User: What surface of the RNA polymerase sigma-E factor from Gammaproteobacteria does this nanobody cover?

Target: MNTAVHPDPQCSLIEDLKRGDSSAYKKAVREYSPGMLAVARFYLDYSSAEEIVQDCWVTVIDAIHKFEGRSGLKTWLHRIVANRCKNKLRSSKREVAIDFSESLEPELANRFNAKGRWDLPPSLKFHESADTLMENEALSDCLDKHLSALPETQRSALMLYEAHQHKSEDVCNILDVSASNLRVLLHRARQKIFLMVEAFQETGEC

Starting nanobody: DVQLQASGGGSVQAGGSLRLSCVASQNLAFSYIVGWYRQVPGSQRERVALILLGLTDYAGSVEGRFTISRDNAKNSIYLQMNNLKPEDSAVYYCRAAGRRSYWGQGTQVTVSS

Predicted starting complex, target first:
């Protein structure tokens, strides 16, 4: 492990999990289940995804003893979830459908670089003299709403890459997609979210 | 609840640099917005820099001089502040926001002429 001189708080959690500490287990479930659900939702409908995440936590009780720390705990958990989702799809003879033919909106094409990041970002000047705490919470609520409205494959890719900040290689591995397919998913998700941000800044309406 | 611990403030001469750090007690994955704000006594807290799902934005007064970054492996948010001016003197607060908003306790930055 290439961590700093001071003990990593995650290492303490891992040791407590290996000892079967129920408080550590509850903390891990609370902290990591949302990301695990984001992975499962790439593959499965909501109810199946929830069931798989619950089943993964039962498996983790025993599997944690074999966790060697070569990757972070988050990445390890997400791979477990992905593998179980793939097994469920294989047994039901289903595949993930991703429509890569969707085109970008022309008026936004020049606002993103080749990696799908924002080149010409919107101004986030939410009336800087106003109550920024209240204004930012309204934006956060609006983001949560629009993130929930994204197509599941686009939302899962965006959440793993931007929110959970997996390296692109890891996202490709977890979601079993090529680098080019990941870029398409991220571009489409970013377009929809950033259009919402600009509209929200102009009107205050979500 | 998430706790944010800000540090790295201090005194510096104009033109100098400082790097602020903010460490979270928990994973920041569902904090859609992370950022730095500052407040001078008697004034409203103002936005300095933020990251919104990969989109970065800066107040006009700091653009080109400040850089916000995020390192999820360390549950940390950073603000690199270059070419500091006396006007940048303030208490700087980090923030992480998702369905709930969390603030750090602040770290004092003082820039002398």
């Amino acid at each position: 492990m290439n961590t700093a001189v001071h003990p990593d708080p995650q290492c303490s959690l891992i040791e407590d999990l290996k000892r079967g500490d129920s408080s550590a287990y509850k903390k891990a479930v609370r902290e990591y289940s949302p990301g695990m659900l984001a992975v499962a939702r790439f593959y499965l409908d909501y109810s199946s995804a929830e069931e798989i995440v619950q089943d993964c936590w039962v498996t983790v009780i025993d599997a944690i003893h074999k966790f060697e720390g070569r990757s972070g705990l988050k990445t390890w958990l997400h791979r477990i979830v992905a593998n179980r989702c793939k097994n469920k799809l294989r047994s039901s003879k289903r595949e993930v459908a991703i429509d890569f033919s969707e085109s970008l909106e022309p008026e936004l094409a020049n606002r993103f670089n080749a990696k799908g990041r924002w080149d010409l970002p919107p101004s986030l000047k939410f009336h800087e003299s106003a109550d920024t705490l209240m204004e930012n919470e309204a934006l956060s609520d609006c983001l949560d709403k629009h993130l929930s409205a994204l197509p599941e494959t686009q939302r899962s890719a965006l959440m793993l890459y931007e929110a959970h900040q997996h390296k692109s290689e890891d996202v490709c591995n977890i979601l079993d997609v090529s680098a080019s397919n990941l870029r398409v998913l991220l571009h489409r998700a970013r377009q929809k979210i950033f259009l919402m941000v600009e509209a929200f800044q102009e009107t205050g309406e979500c | 609840d998430v706790q944010l611990q800000a540090s790295g403030g201090g005194s510096v001469q104009a033109g100098g640099s400082l790097r602020l750090s903010c460490v979270a007690s928990q994973n920041l994955a569902f904090s859609y917005i992370v950022g730095w704000y500052r407040q001078v006594p008697g004034s409203q807290r103002e936005r300095v820099a933020l990251i919104l799902l990969g989109l970065t934005d800066y107040a006009g007064s700091v653009e080109g001089r400040f850089t916000i970054s995020r390192d999820n492996a360390k549950n940390s948010i950073y603000l690199q502040m270059n070419n500091l001016k006396p006007e940048d003197s303030a208490v700087y607060y980090c923030r992480a926001a998702g369905r709930r908003s969390y603030w750090g306790q602040g770290t004092q930055v003082t820039v002398s002429s």

Reply: It covers a mostly helical surface, with the target's hydrophobic L139, L143, L147, F194 and V197 alongside polar residues and a loop carrying L124. Numbering is sequential along each chain, not an antibody scheme. All structures and outcomes here are computed, not measured.

User: What does N27Y + D57G do? Write such mutations as N27->Y + D57->G from here on.

Reply: In CDR1, N27 rests against the target's E31, while D57 in CDR2 hydrogen-bonds to the backbone of target L124. The pair is expected to enhance affinity and becomes the current lead. The pose shifts, and Y27 contacts the target's E31, Y32, K74 and H164, hydrogen-bonding to E31 and H164. G57 only grazes the loop. The ring's reach may help, but either mutation could be responsible.

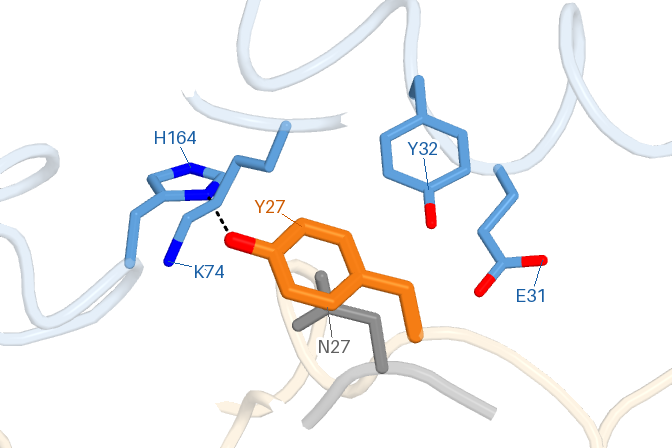
N27->Y beside target E31, Y32, K74 and H164, with the old side chain gray, the new one orange and target residues blue. The close-ups each come from a single predicted structure, whose polar contacts are dashed; some don't hold up in repeat predictions, and the text doesn't count them.

User: What about Y27->N + T56->I?

Reply: Y27 holds that patch, and CDR2's T56 shares a backbone hydrogen bond with target L124. This candidate is expected to reduce affinity. No reliable pose emerges, so contacts cannot explain why.

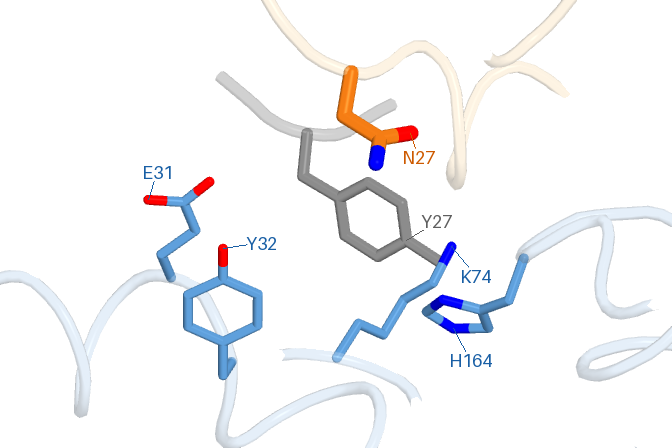
Y27->N with target E31, Y32, K74 and H164.

User: And L55->I + R99->G?

Reply: L55 in CDR2 sits against the target's P122 and F194, and R99 in CDR3 forms a salt bridge with target D144. A large reduction in affinity is expected. The placement is uncertain, though losing the charge pair or moving the side chain's branch point could each be costly.

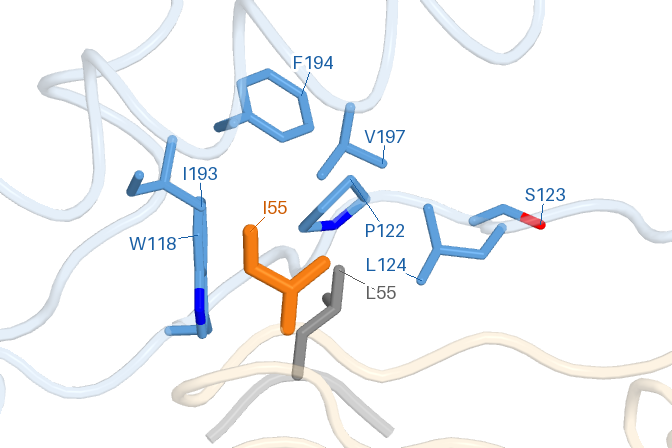
L55->I with target W118, P122, L124 and F194.

User: How does A29->T + L52->G fare?

Reply: CDR1's A29 brushes target H164, while CDR2's L52 nestles against the target's L139, L143 and V197. Predicted affinity falls. Again there is no dependable pose. Glycine would leave a hydrophobic gap, but the threonine may also contribute.

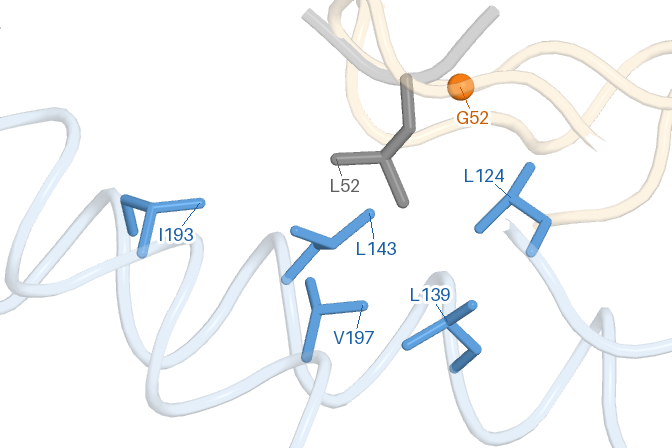
L52->G with target L124, L139, L143, I193 and V197.

User: What happens with L55->F alone?

Reply: L55 still touches the target's P122 and F194. This mutation is expected to enhance affinity, and it joins the current lead. F55 keeps both partners and adds the target's F112, W118, R190 and I193, suggesting that the broad ring fills this largely hydrophobic pocket more completely.

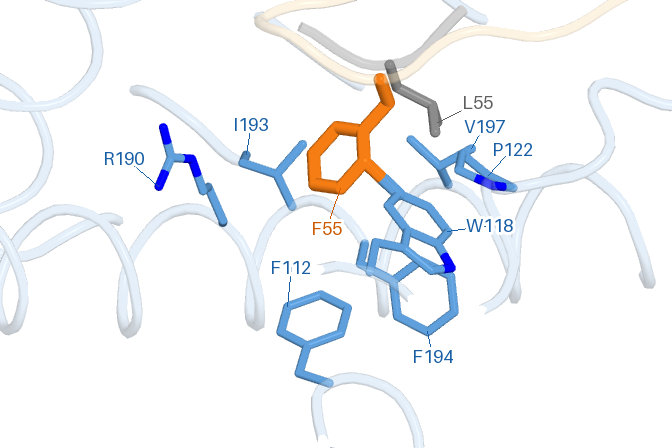
L55->F with target F112, W118, P122, R190, I193 and F194.

User: And T56->I alone?

Reply: T56 now just skims target P121. The prediction is enhanced affinity, so I56 is carried forward. It lies only loosely along the target's P122, S123 and L124, and these contacts do not really explain the gain.

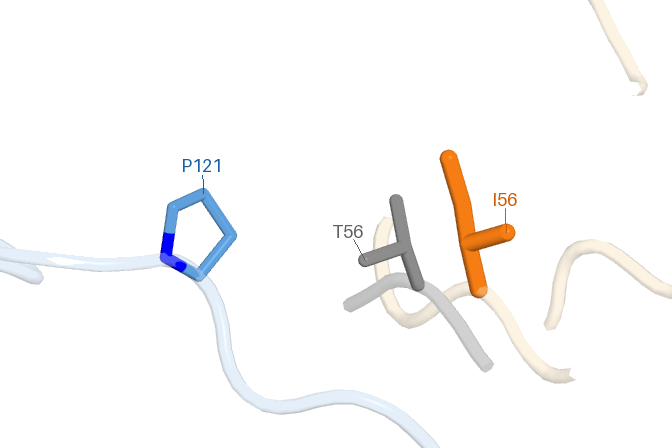
T56->I with target P121.

User: What does S101->K do?

Reply: S101 in CDR3 has marginal contact with target E137. Affinity is expected to stay about the same, and the current lead stands. K101 forms salt bridges with the target's E137 and D141, while binder F30 loses target P34. Exposed charge pairs may barely repay the cost of shedding water.

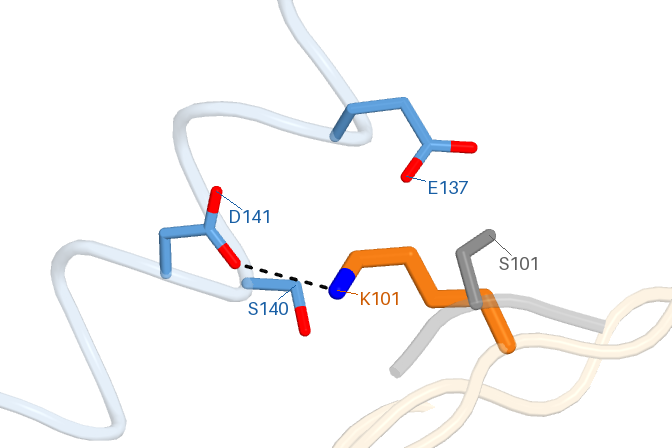
S101->K with target E137, S140 and D141.

User: What about I56->T + G57->D?

Reply: Both binder residues lightly touch the target loop around L124. Restoring the starting pair is expected to reduce affinity sharply. T56 has no lasting contact, D57 hardly reaches target L124, and the pose shifts. Binder R47 loses the target's F126 and N136, and binder L52 loses target V197. Glycine's small size or flexibility may let CDR2 settle, although this candidate does not isolate it.

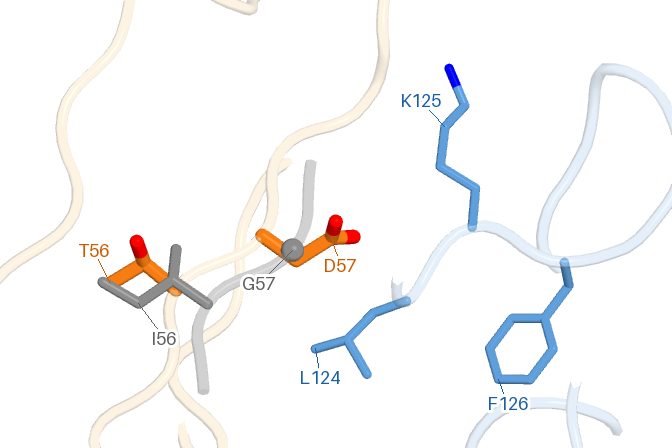
I56->T + G57->D with target L124, K125 and F126.

User: How about S31->A + R99->K?

Reply: CDR1's S31 has no consistent partner, and R99 by now only grazes target D144. Together the mutations are expected to enhance affinity, and both enter the current lead. K99 makes a salt bridge with D144, and A31 brushes target A163. The binder's R70 and N72 gain hydrogen bonds to target Q165, as does binder R95 to target N136. Better charge placement is plausible, but neither mutation earns sole credit.

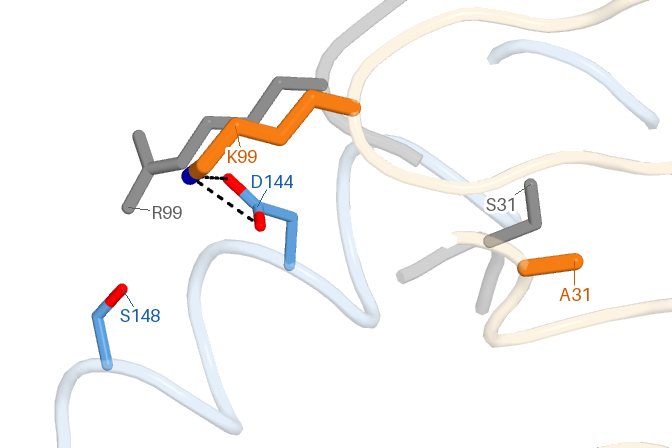
R99->K, from S31->A + R99->K, with target D144 and S148.

User: And Y27->N + I56->T?

Reply: Y27 hydrogen-bonds to the target's E31 and H164 and leans on its Y32 and K74, while I56 skims the loop. Little change in affinity is expected, so the current lead stays. N27 makes its own hydrogen bond to E31, and T56 just reaches target L124. That polar contact may compensate, and evidently tyrosine is not indispensable in this background.

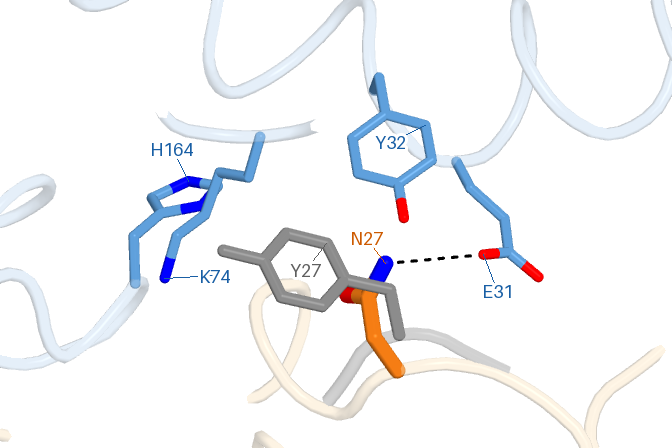
Y27->N with target E31, Y32, K74 and H164.

User: What follows from Y27->H + F55->V?

Reply: Y27 has those same partners, and F55 lies among the target's W118, P122, R190, I193 and F194. Expected affinity drops steeply. H27 retains only faint contacts, and V55 meets the target's S123 and L124 instead of the pocket. Valine is probably too short, though the histidine may share the cost.

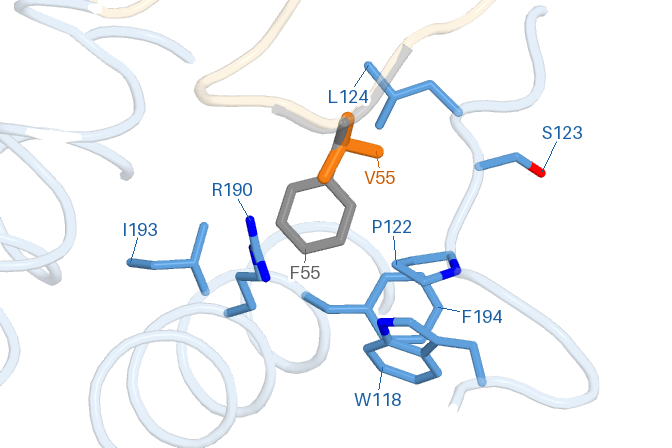
F55->V with target W118, P122, S123, L124, R190, I193 and F194.

User: What about just Y27->F?

Reply: This removes the hydroxyl from the residue bonded to the target's E31 and H164. It is expected to reduce affinity. F27 moves onto the target's P34 and G35, and both hydrogen bonds disappear. Since asparagine can be tolerated, polar anchoring seems to matter more here than a ring alone.

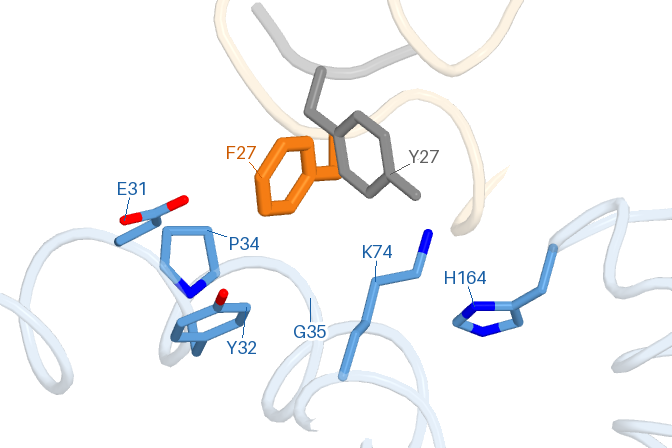
Y27->F with target E31, Y32, P34, G35, K74 and H164.

User: How does Y32->W + I56->L do?

Reply: The binder's Y32, in CDR1, covers the target's L143, D144, L147 and M159 and hydrogen-bonds to D144. I56 lightly touches the target's S123 and L124. Enhanced affinity is expected, making this candidate the current lead. W32 keeps those four neighbours without the hydrogen bond, L56 forms a backbone hydrogen bond with L124, and binder K99 presses against D144. The larger ring, the backbone pairing or both could account for it.

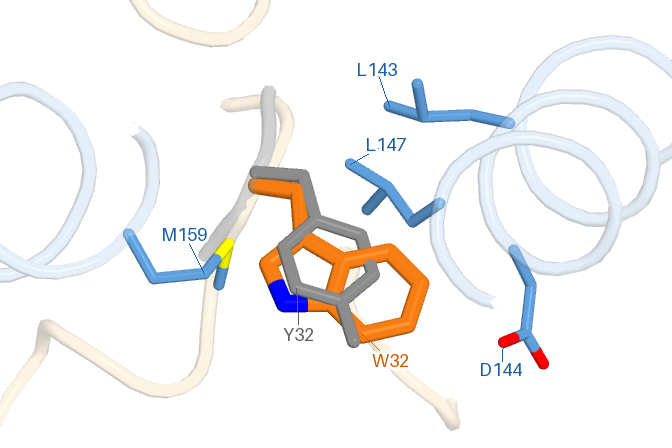
Y32->W with target L143, D144, L147 and M159.

User: And I33->V + L50->F?

Reply: I33 in CDR1 fits against the target's L139, S140 and L143, and L50 in CDR2 meets target F126. The pair is expected to reduce affinity greatly. The pose shifts, with V33 moving to target M134 and F50 touching the target's L124 and F126. The binder's Y37 and R47 lose their hydrogen bonds to target N136. Despite some new contacts elsewhere, shrinking one side chain while enlarging the other seems to upset the fit.

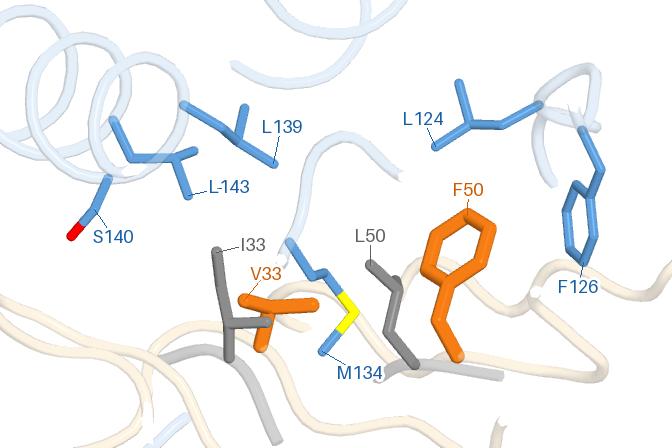
I33->V + L50->F with target L124, F126, M134, L139, S140 and L143.

User: What does A59->L do?

Reply: A59 in CDR2 has no persistent contact with the target. Predicted affinity is essentially unchanged, and the mutation is not kept. L59 finds no steady partner either, so the added bulk probably lies outside the interface.

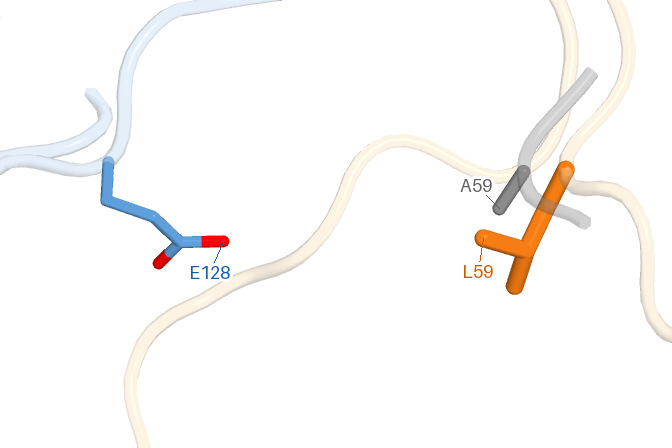
A59->L with target E128.

User: Which design is best overall, and what does this target want?

Reply: The best carries N27->Y + S31->A + Y32->W + L55->F + T56->L + D57->G + R99->K. It is expected to enhance affinity greatly over the start, and its predicted interface is confident.

Final nanobody: DVQLQASGGGSVQAGGSLRLSCVASQYLAFAWIVGWYRQVPGSQRERVALILLGFLGYAGSVEGRFTISRDNAKNSIYLQMNNLKPEDSAVYYCRAAGKRSYWGQGTQVTVSS

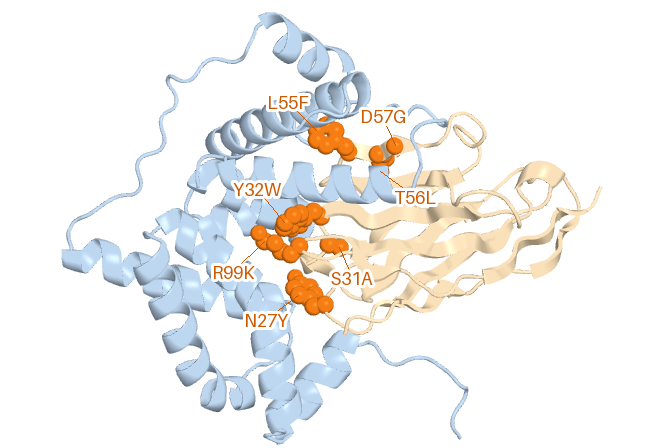
The final complex, target pale blue and binder pale orange, with side chains that differ from the start as orange spheres.

The predictions favor a hydrophobic centre, with the binder's W32, I33, L52 and L53 gathered around target L143 and its neighbours. The clearest single lesson is phenylalanine at binder position 55, against the target's I193 and F194. Along the target's L124 loop, they favor binder L50, L56 and G57, though these preferences come from paired mutations.

Around the edge they favor polar partners: a hydrogen-bonding side chain at binder position 27 near target E31, lysine at 99 facing target D144, and the binder's Y37, R47 and R95 around target N136.

They disfavor phenylalanine at 27 and, less certainly because other mutations accompany them, smaller side chains at 33, 52 or 55, aspartate at 57 and loss of the charge at 99. Extra charge at 101 or bulk at 59 brings no predicted benefit.